# Mutating a nanobody against a helix-turn-helix regulator

The starting design is a 119-residue nanobody modelled against a helix-turn-helix transcriptional regulator from Marseilla massiliensis. Every structure and binding verdict here is computed rather than measured.

Target: MNRPAVCTFFRRHTGKTLIEAVNARRISVAKNLLRRKDLPIQHVCFLSGFNDVPYFSRLFKRTEGIMPKEYRRREPCH

Starting design: EVQLLESGGGLVQPGGSLRLSCAASGRTLRIYIMAWFRQAPGKERELVSEILFSGKTNYADSVKGRFTISRDNSKNTLYLQMNSLKPEDTAVYYCNAKGVRGGELVDYWGQGTLVTVSS

This is the structural model for those sequences.
Amino acid sequence: MNRPAVCTFFRRHTGKTLIEAVNARRISVAKNLLRRKDLPIQHVCFLSGFNDVPYFSRLFKRTEGIMPKEYRRREPCH
Amino acid sequence: EVQLLESGGGLVQPGGSLRLSCAASGRTLRIYIMAWFRQAPGKERELVSEILFSGKTNYADSVKGRFTISRDNSKNTLYLQMNSLKPEDTAVYYCNAKGVRGGELVDYWGQGTLVTVSS
Repeated sequence: MNRPAVCTFFRRHTGKTLIEAVNARRISVAKNLLRRKDLPIQHVCFLSGFNDVPYFSRLFKRTEGIMPKEYRRREPCH
Repeated sequence: EVQLLESGGGLVQPGGSLRLSCAASGRTLRIYIMAWFRQAPGKERELVSEILFSGKTNYADSVKGRFTISRDNSKNTLYLQMNSLKPEDTAVYYCNAKGVRGGELVDYWGQGTLVTVSS
């Protein structure tokens, strides 16, 4: 099965593209990592599976409605 | 689980050089952010240098141009080459690995190796 066919199959069974599902998982990991006040945004980006901080920040804002730094400021310190 | 063991510390004169090693066991270093930290007597532990998964390196301003971090994935070892050493570089040096397992941060530390820069 070539890459486009795999993407189509995944979308039919989950309602999402394969890339969208991967990015949703990465954002979920990023949200968890943002609970650490001492972890730089660059580390959050990298450890979540992204390799570009501006892209990560834009996708995070698109998904969560606010920037990673603002999300961190609103989360309880753990 | 990752276990980290530092070596290469010792007594050296100002202007001298040392190479620190951090041998890792359990898992490959290539999936972690690797770093060297140091702690001088009476001071807080501070970041010295780090190497990201991408290979990008960062250095504390106090060591730029004198220290070089590198990684040998075939030997599963992190290095810190320290040149032009100064008395203020005297500290215990720690190896650190940061990664993610099961969506949670994992943070591993070695026991440290002492570097003393003194006449």

Numbering runs sequentially along each chain, not by an antibody scheme. The nanobody sits on a mostly helical surface. In CDR1, I33 rests on target H43 and L47. In CDR2, E50 hydrogen-bonds to target H43, L52 lies against Q42 and F46, and F53 also meets F46. In CDR3, K98 contacts target L39, V100 covers L33 and L47, L105 reaches L33 and R36, and the G103 backbone hydrogen-bonds to N32.

Each design mutates the incumbent, the best nanobody so far, and is compared with it.

## F53P and K56S

Q: Are F53P and K56S predicted to harm or help the complex?

A: They help. Proline keeps the contact with target F46, while S56 gives up lysine's faint touch on Q42. Proline may stiffen CDR2, but neither mutation is isolated. Both carry forward.

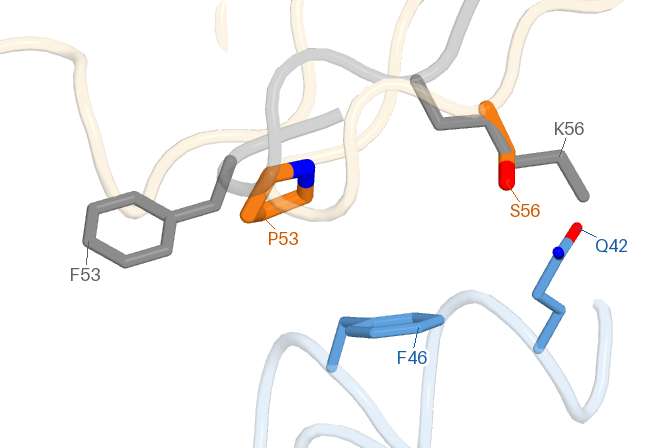
F53P and K56S near target Q42 and F46, with old side chains gray, new ones orange and target residues blue. Only one of the repeated predictions is pictured each time, with dashes for its possible hydrogen bonds; the text goes by what most predictions agree on, which may be fewer bonds.

## L52F and S54A

Q: Where does L52F with S54A rank in predicted binding?

A: Level with the incumbent, which stays. The larger F52 adds target H43 to its Q42 and F46 contacts, while A54 loses serine's contact with F46.

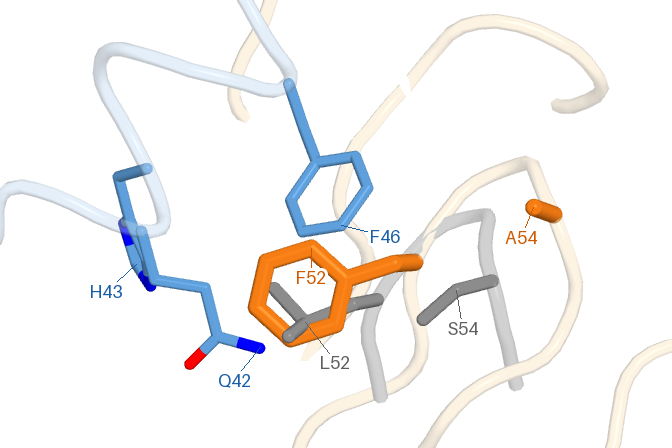
L52F and S54A with target Q42, H43 and F46.

## L52S and V100L

Q: Is L52S with V100L expected to enhance affinity, reduce it or be neutral?

A: Reduce it. S52 keeps target F46 but loses Q42, and L100 covers L33 and L47 as valine does. Binder I33 gains target F46 and K98 gains H43, but G103 and E104 lose their hydrogen bonds to target N32. Either mutation could be responsible.

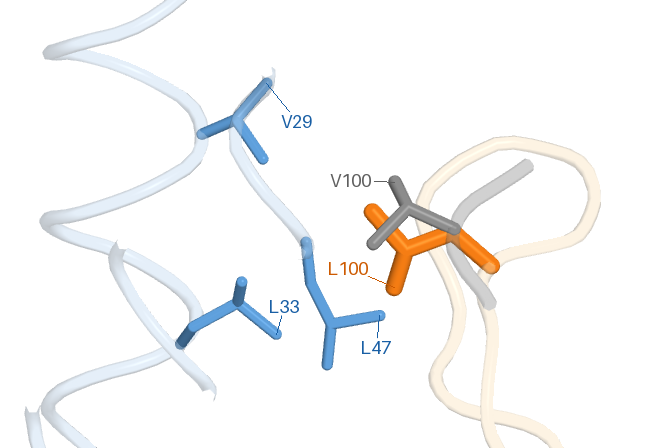
V100L with target V29, L33 and L47.

## L52F

Q: Is L52F alone harmful or helpful in the model?

A: Neither. The ring again spans target Q42, H43 and F46, but the added contact brings no clear gain. Leucine apparently covers this patch well enough, and it stays.

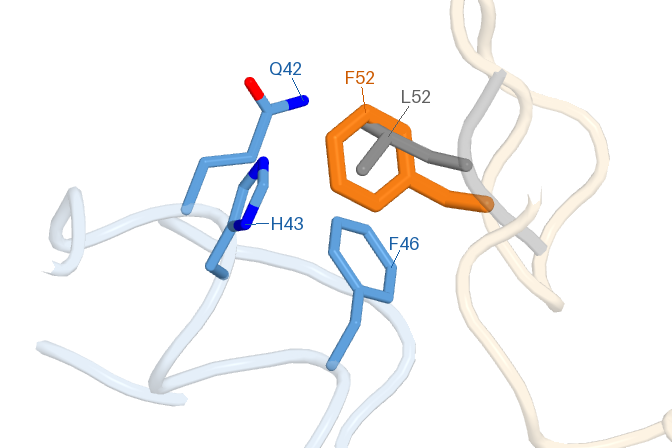
L52F with target Q42, H43 and F46.

## I33A, L52K and K98S

Q: How does predicted binding with I33A, L52K and K98S compare?

A: It falls far below the incumbent's, with no reliable pose. Alanine shortens the side chain resting on target H43 and L47, lysine brings charge beside F46, and K98S trims a residue that only grazes L47. Lost hydrophobic packing is a plausible cause.

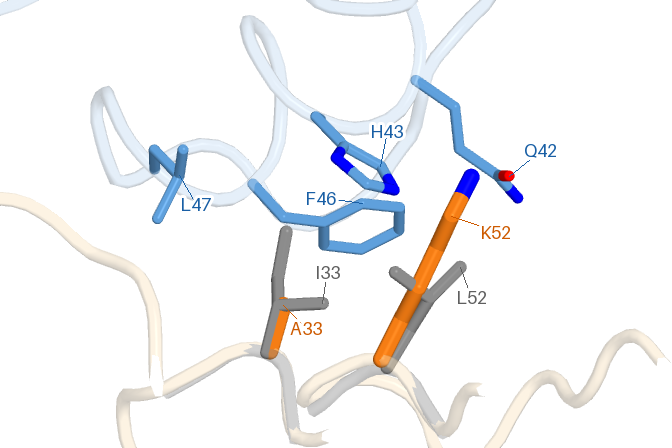
L52K and I33A laid onto the incumbent's pose, with target Q42, H43, F46 and L47.

## G99N and G103D

Q: What is the predicted effect of G99N and G103D on affinity?

A: A large reduction, and the pose becomes uncertain. In the incumbent, G99 brushes target L47 and the G103 backbone bonds to N32. CDR3 may resist the added bulk or the new charge.

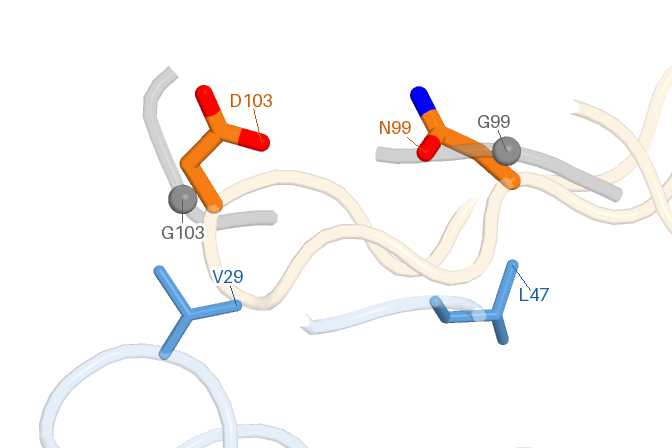
G103D and G99N laid onto the incumbent's pose, with target V29 and L47.

## G99P and E104S

Q: Do G99P and E104S help or harm the modelled complex?

A: They harm it badly, leaving no dependable placement. Proline restricts the backbone near target L47, and serine removes the glutamate that hydrogen-bonds to N32. Their effects cannot be separated here.

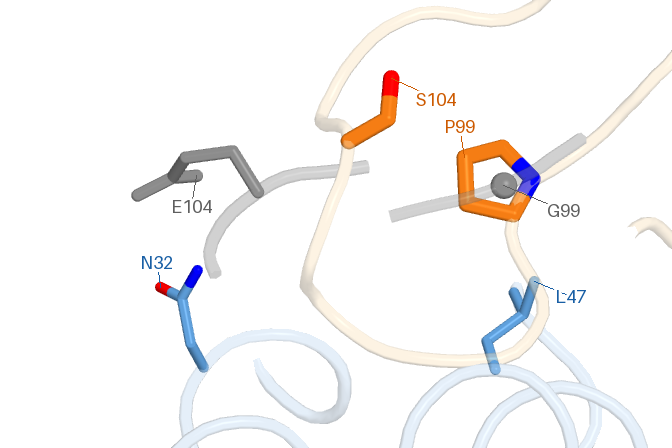
E104S and G99P laid onto the incumbent's pose, with target N32 and L47.

## I33D and L52N

Q: Where does the prediction rank I33D with L52N?

A: Far below the incumbent, without a convincing pose. The original side chains cover target Q42, H43, F46 and L47. Polar replacements probably pay to shed water while offering this patch little in return.

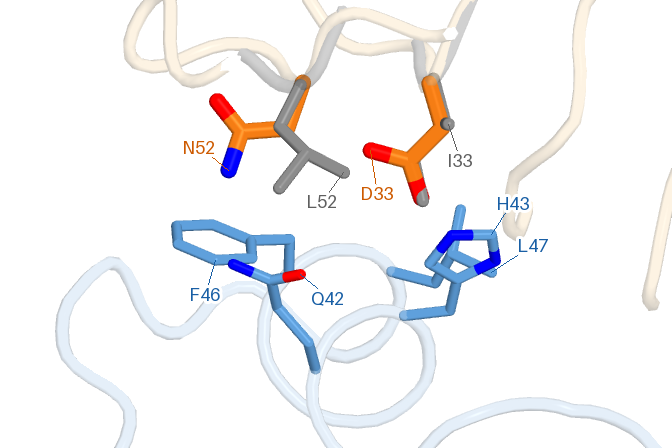
L52N and I33D laid onto the incumbent's pose, with target Q42, H43, F46 and L47.

## I31D, L52F and S56Q

Q: How do I31D, L52F and S56Q change predicted affinity?

A: They enhance it. F52 adds target H43, and the longer Q56 lightly touches Q42, F46 and N51. Position 31 has no lasting contact before or after. Since L52F alone is neutral, the gain likely involves the other mutations, though the contacts do not settle how. All three carry forward.

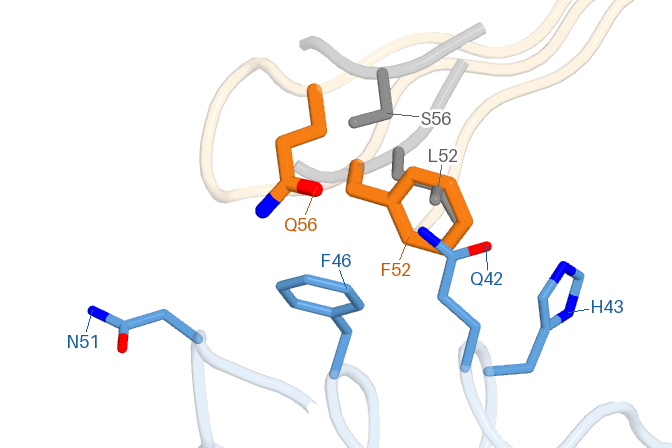
L52F and S56Q with target Q42, H43, F46 and N51.

## E50R and P53Y

Q: Are E50R and P53Y expected to help or harm?

A: They do great harm, and no credible pose emerges. Arginine reverses the charge of the residue bonded to target H43, while tyrosine replaces a proline that skims F46. The starting design accommodates a ring at 53, so E50R is the likelier cause.

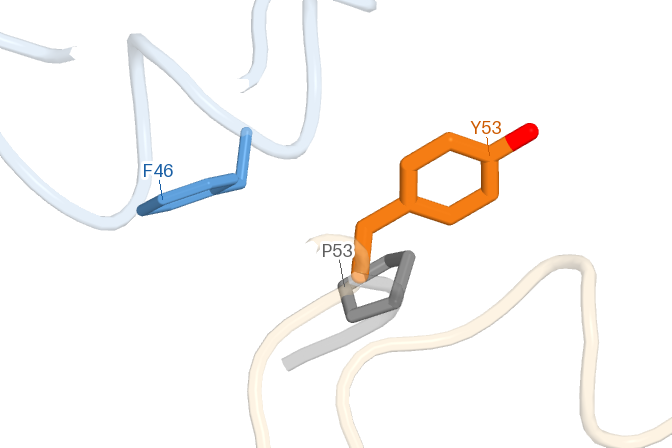
P53Y laid onto the incumbent's pose, with target F46.

## G103N

Q: How does G103N rank in predicted binding?

A: About level, so glycine stays. N103 keeps the backbone bond to target N32 and packs against V29 and N32, while binder E104 loses its bond to N32. These changes may cancel. Position 103 can evidently take a side chain.

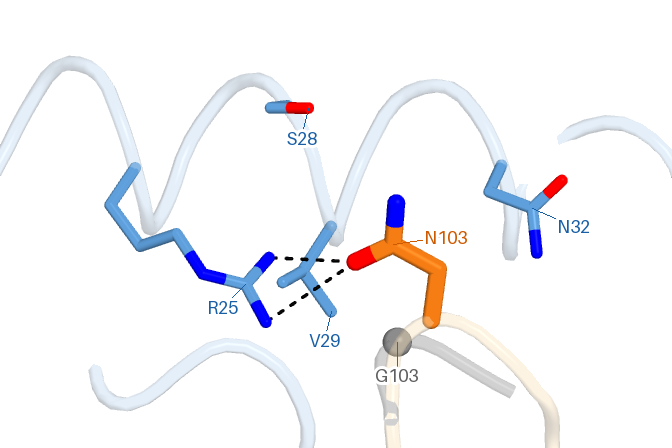
G103N with target R25, S28, V29 and N32.

## E50Y

Q: Does E50Y raise, lower or preserve computed affinity?

A: It lowers it sharply, leaving no trustworthy pose. Glutamate's carboxylate hydrogen-bonds to target H43, and a bulky, uncharged tyrosine probably cannot reproduce that pairing. This time the loss traces to position 50 alone.

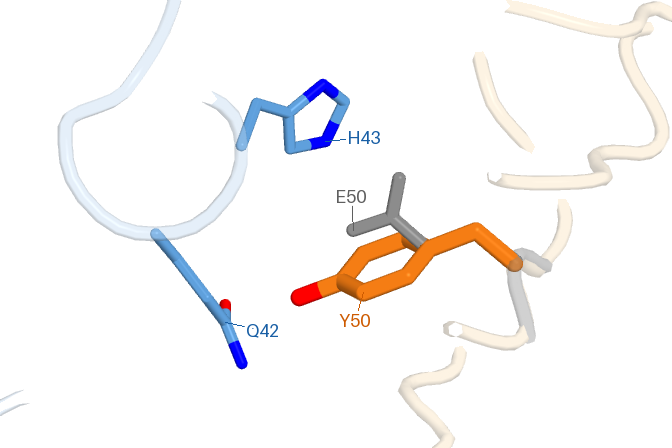
E50Y laid onto the incumbent's pose, with target Q42 and H43.

## G99N, G102N and L105I

Q: Are G99N, G102N and L105I helpful or harmful in the prediction?

A: Harmful. N99 still grazes target L47, position 102 still has no stable contact, and I105 adds L33 to R36. Binder E104 loses its bond to target N32, but G103N shows that need not be costly, so the contacts leave the drop unexplained. The pose survives, so G99N does not always destroy it.

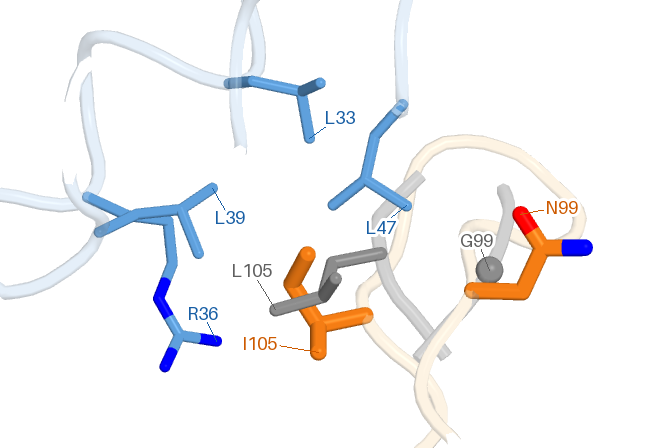
L105I and G99N with target L33, R36, L39 and L47.

## S54N

Q: Where does S54N stand in predicted binding?

A: Above the incumbent. Serine only brushes target F46, whereas asparagine packs against it and hydrogen-bonds to the backbone of target N51. Binder P53 also settles onto F46. The longer amide seems to anchor CDR2, and S54N carries forward.

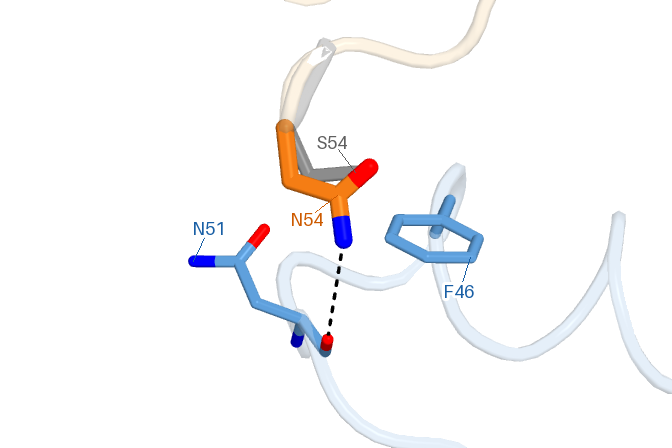
S54N with target F46 and N51.

## E50V, K98F and G99M

Q: How should the predicted affinity effect of E50V, K98F and G99M be classed?

A: Strongly reducing, with the placement unresolved. Valine cannot hydrogen-bond to target H43, and the other mutations put hydrophobic bulk where the incumbent only skims L39, H43 and L47. Losing E50 could be enough, though crowding may contribute.

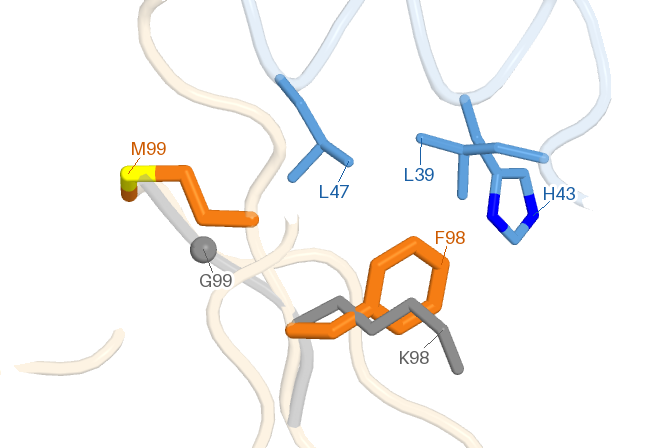
K98F and G99M laid onto the incumbent's pose, with target L39, H43 and L47.

## L105F

Q: Is L105F predicted to harm or help?

A: Neither, so leucine stays. Leucine rests on target R36, and phenylalanine extends that to L33, L39 and L47. Wider contact does not by itself improve the ranking.

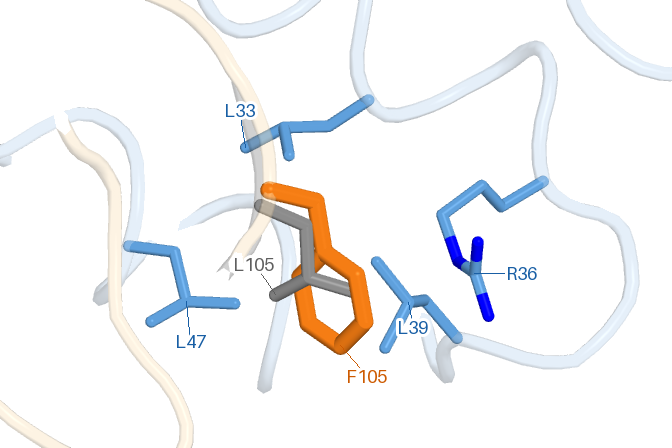
L105F with target L33, R36, L39 and L47.

## The resulting design

The best design carries I31D, L52F, F53P, S54N and K56Q, the last by way of serine. Its predicted binding ranks far above the start's, with moderate confidence in the interface.

Final design: EVQLLESGGGLVQPGGSLRLSCAASGRTLRDYIMAWFRQAPGKERELVSEIFPNGQTNYADSVKGRFTISRDNSKNTLYLQMNSLKPEDTAVYYCNAKGVRGGELVDYWGQGTLVTVSS

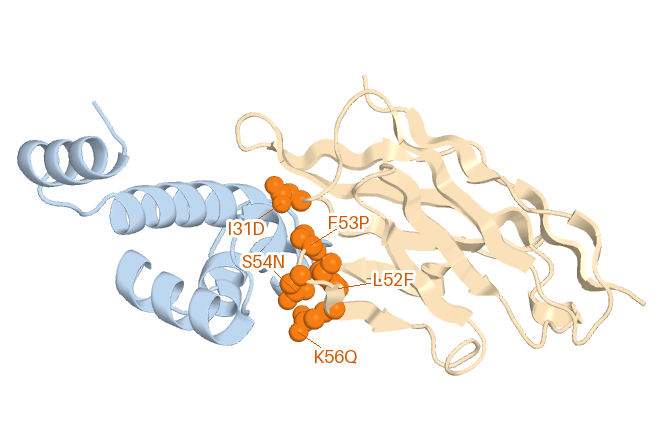
The final complex, with the target pale blue, the binder pale orange and side chains that differ from the start as orange spheres.

## What this target wants

The predictions favor glutamate at binder position 50, paired with target H43, and hydrophobic side chains around it: I33 on target H43 and L47, and leucine or phenylalanine at 52 on Q42 and F46. Binder P53 and N54 further cover target F46, with N54 also bonding to the N51 backbone.

In CDR3, they favor V100 against target V29, L33 and L47, and leucine or phenylalanine at 105 against R36. Binder G103 and E104 hydrogen-bond to target N32, although asparagine also suits 103.

They argue against replacing E50. Small or polar residues at 33 and 52 and substitutions of G99 also look risky, though each appears only alongside other mutations.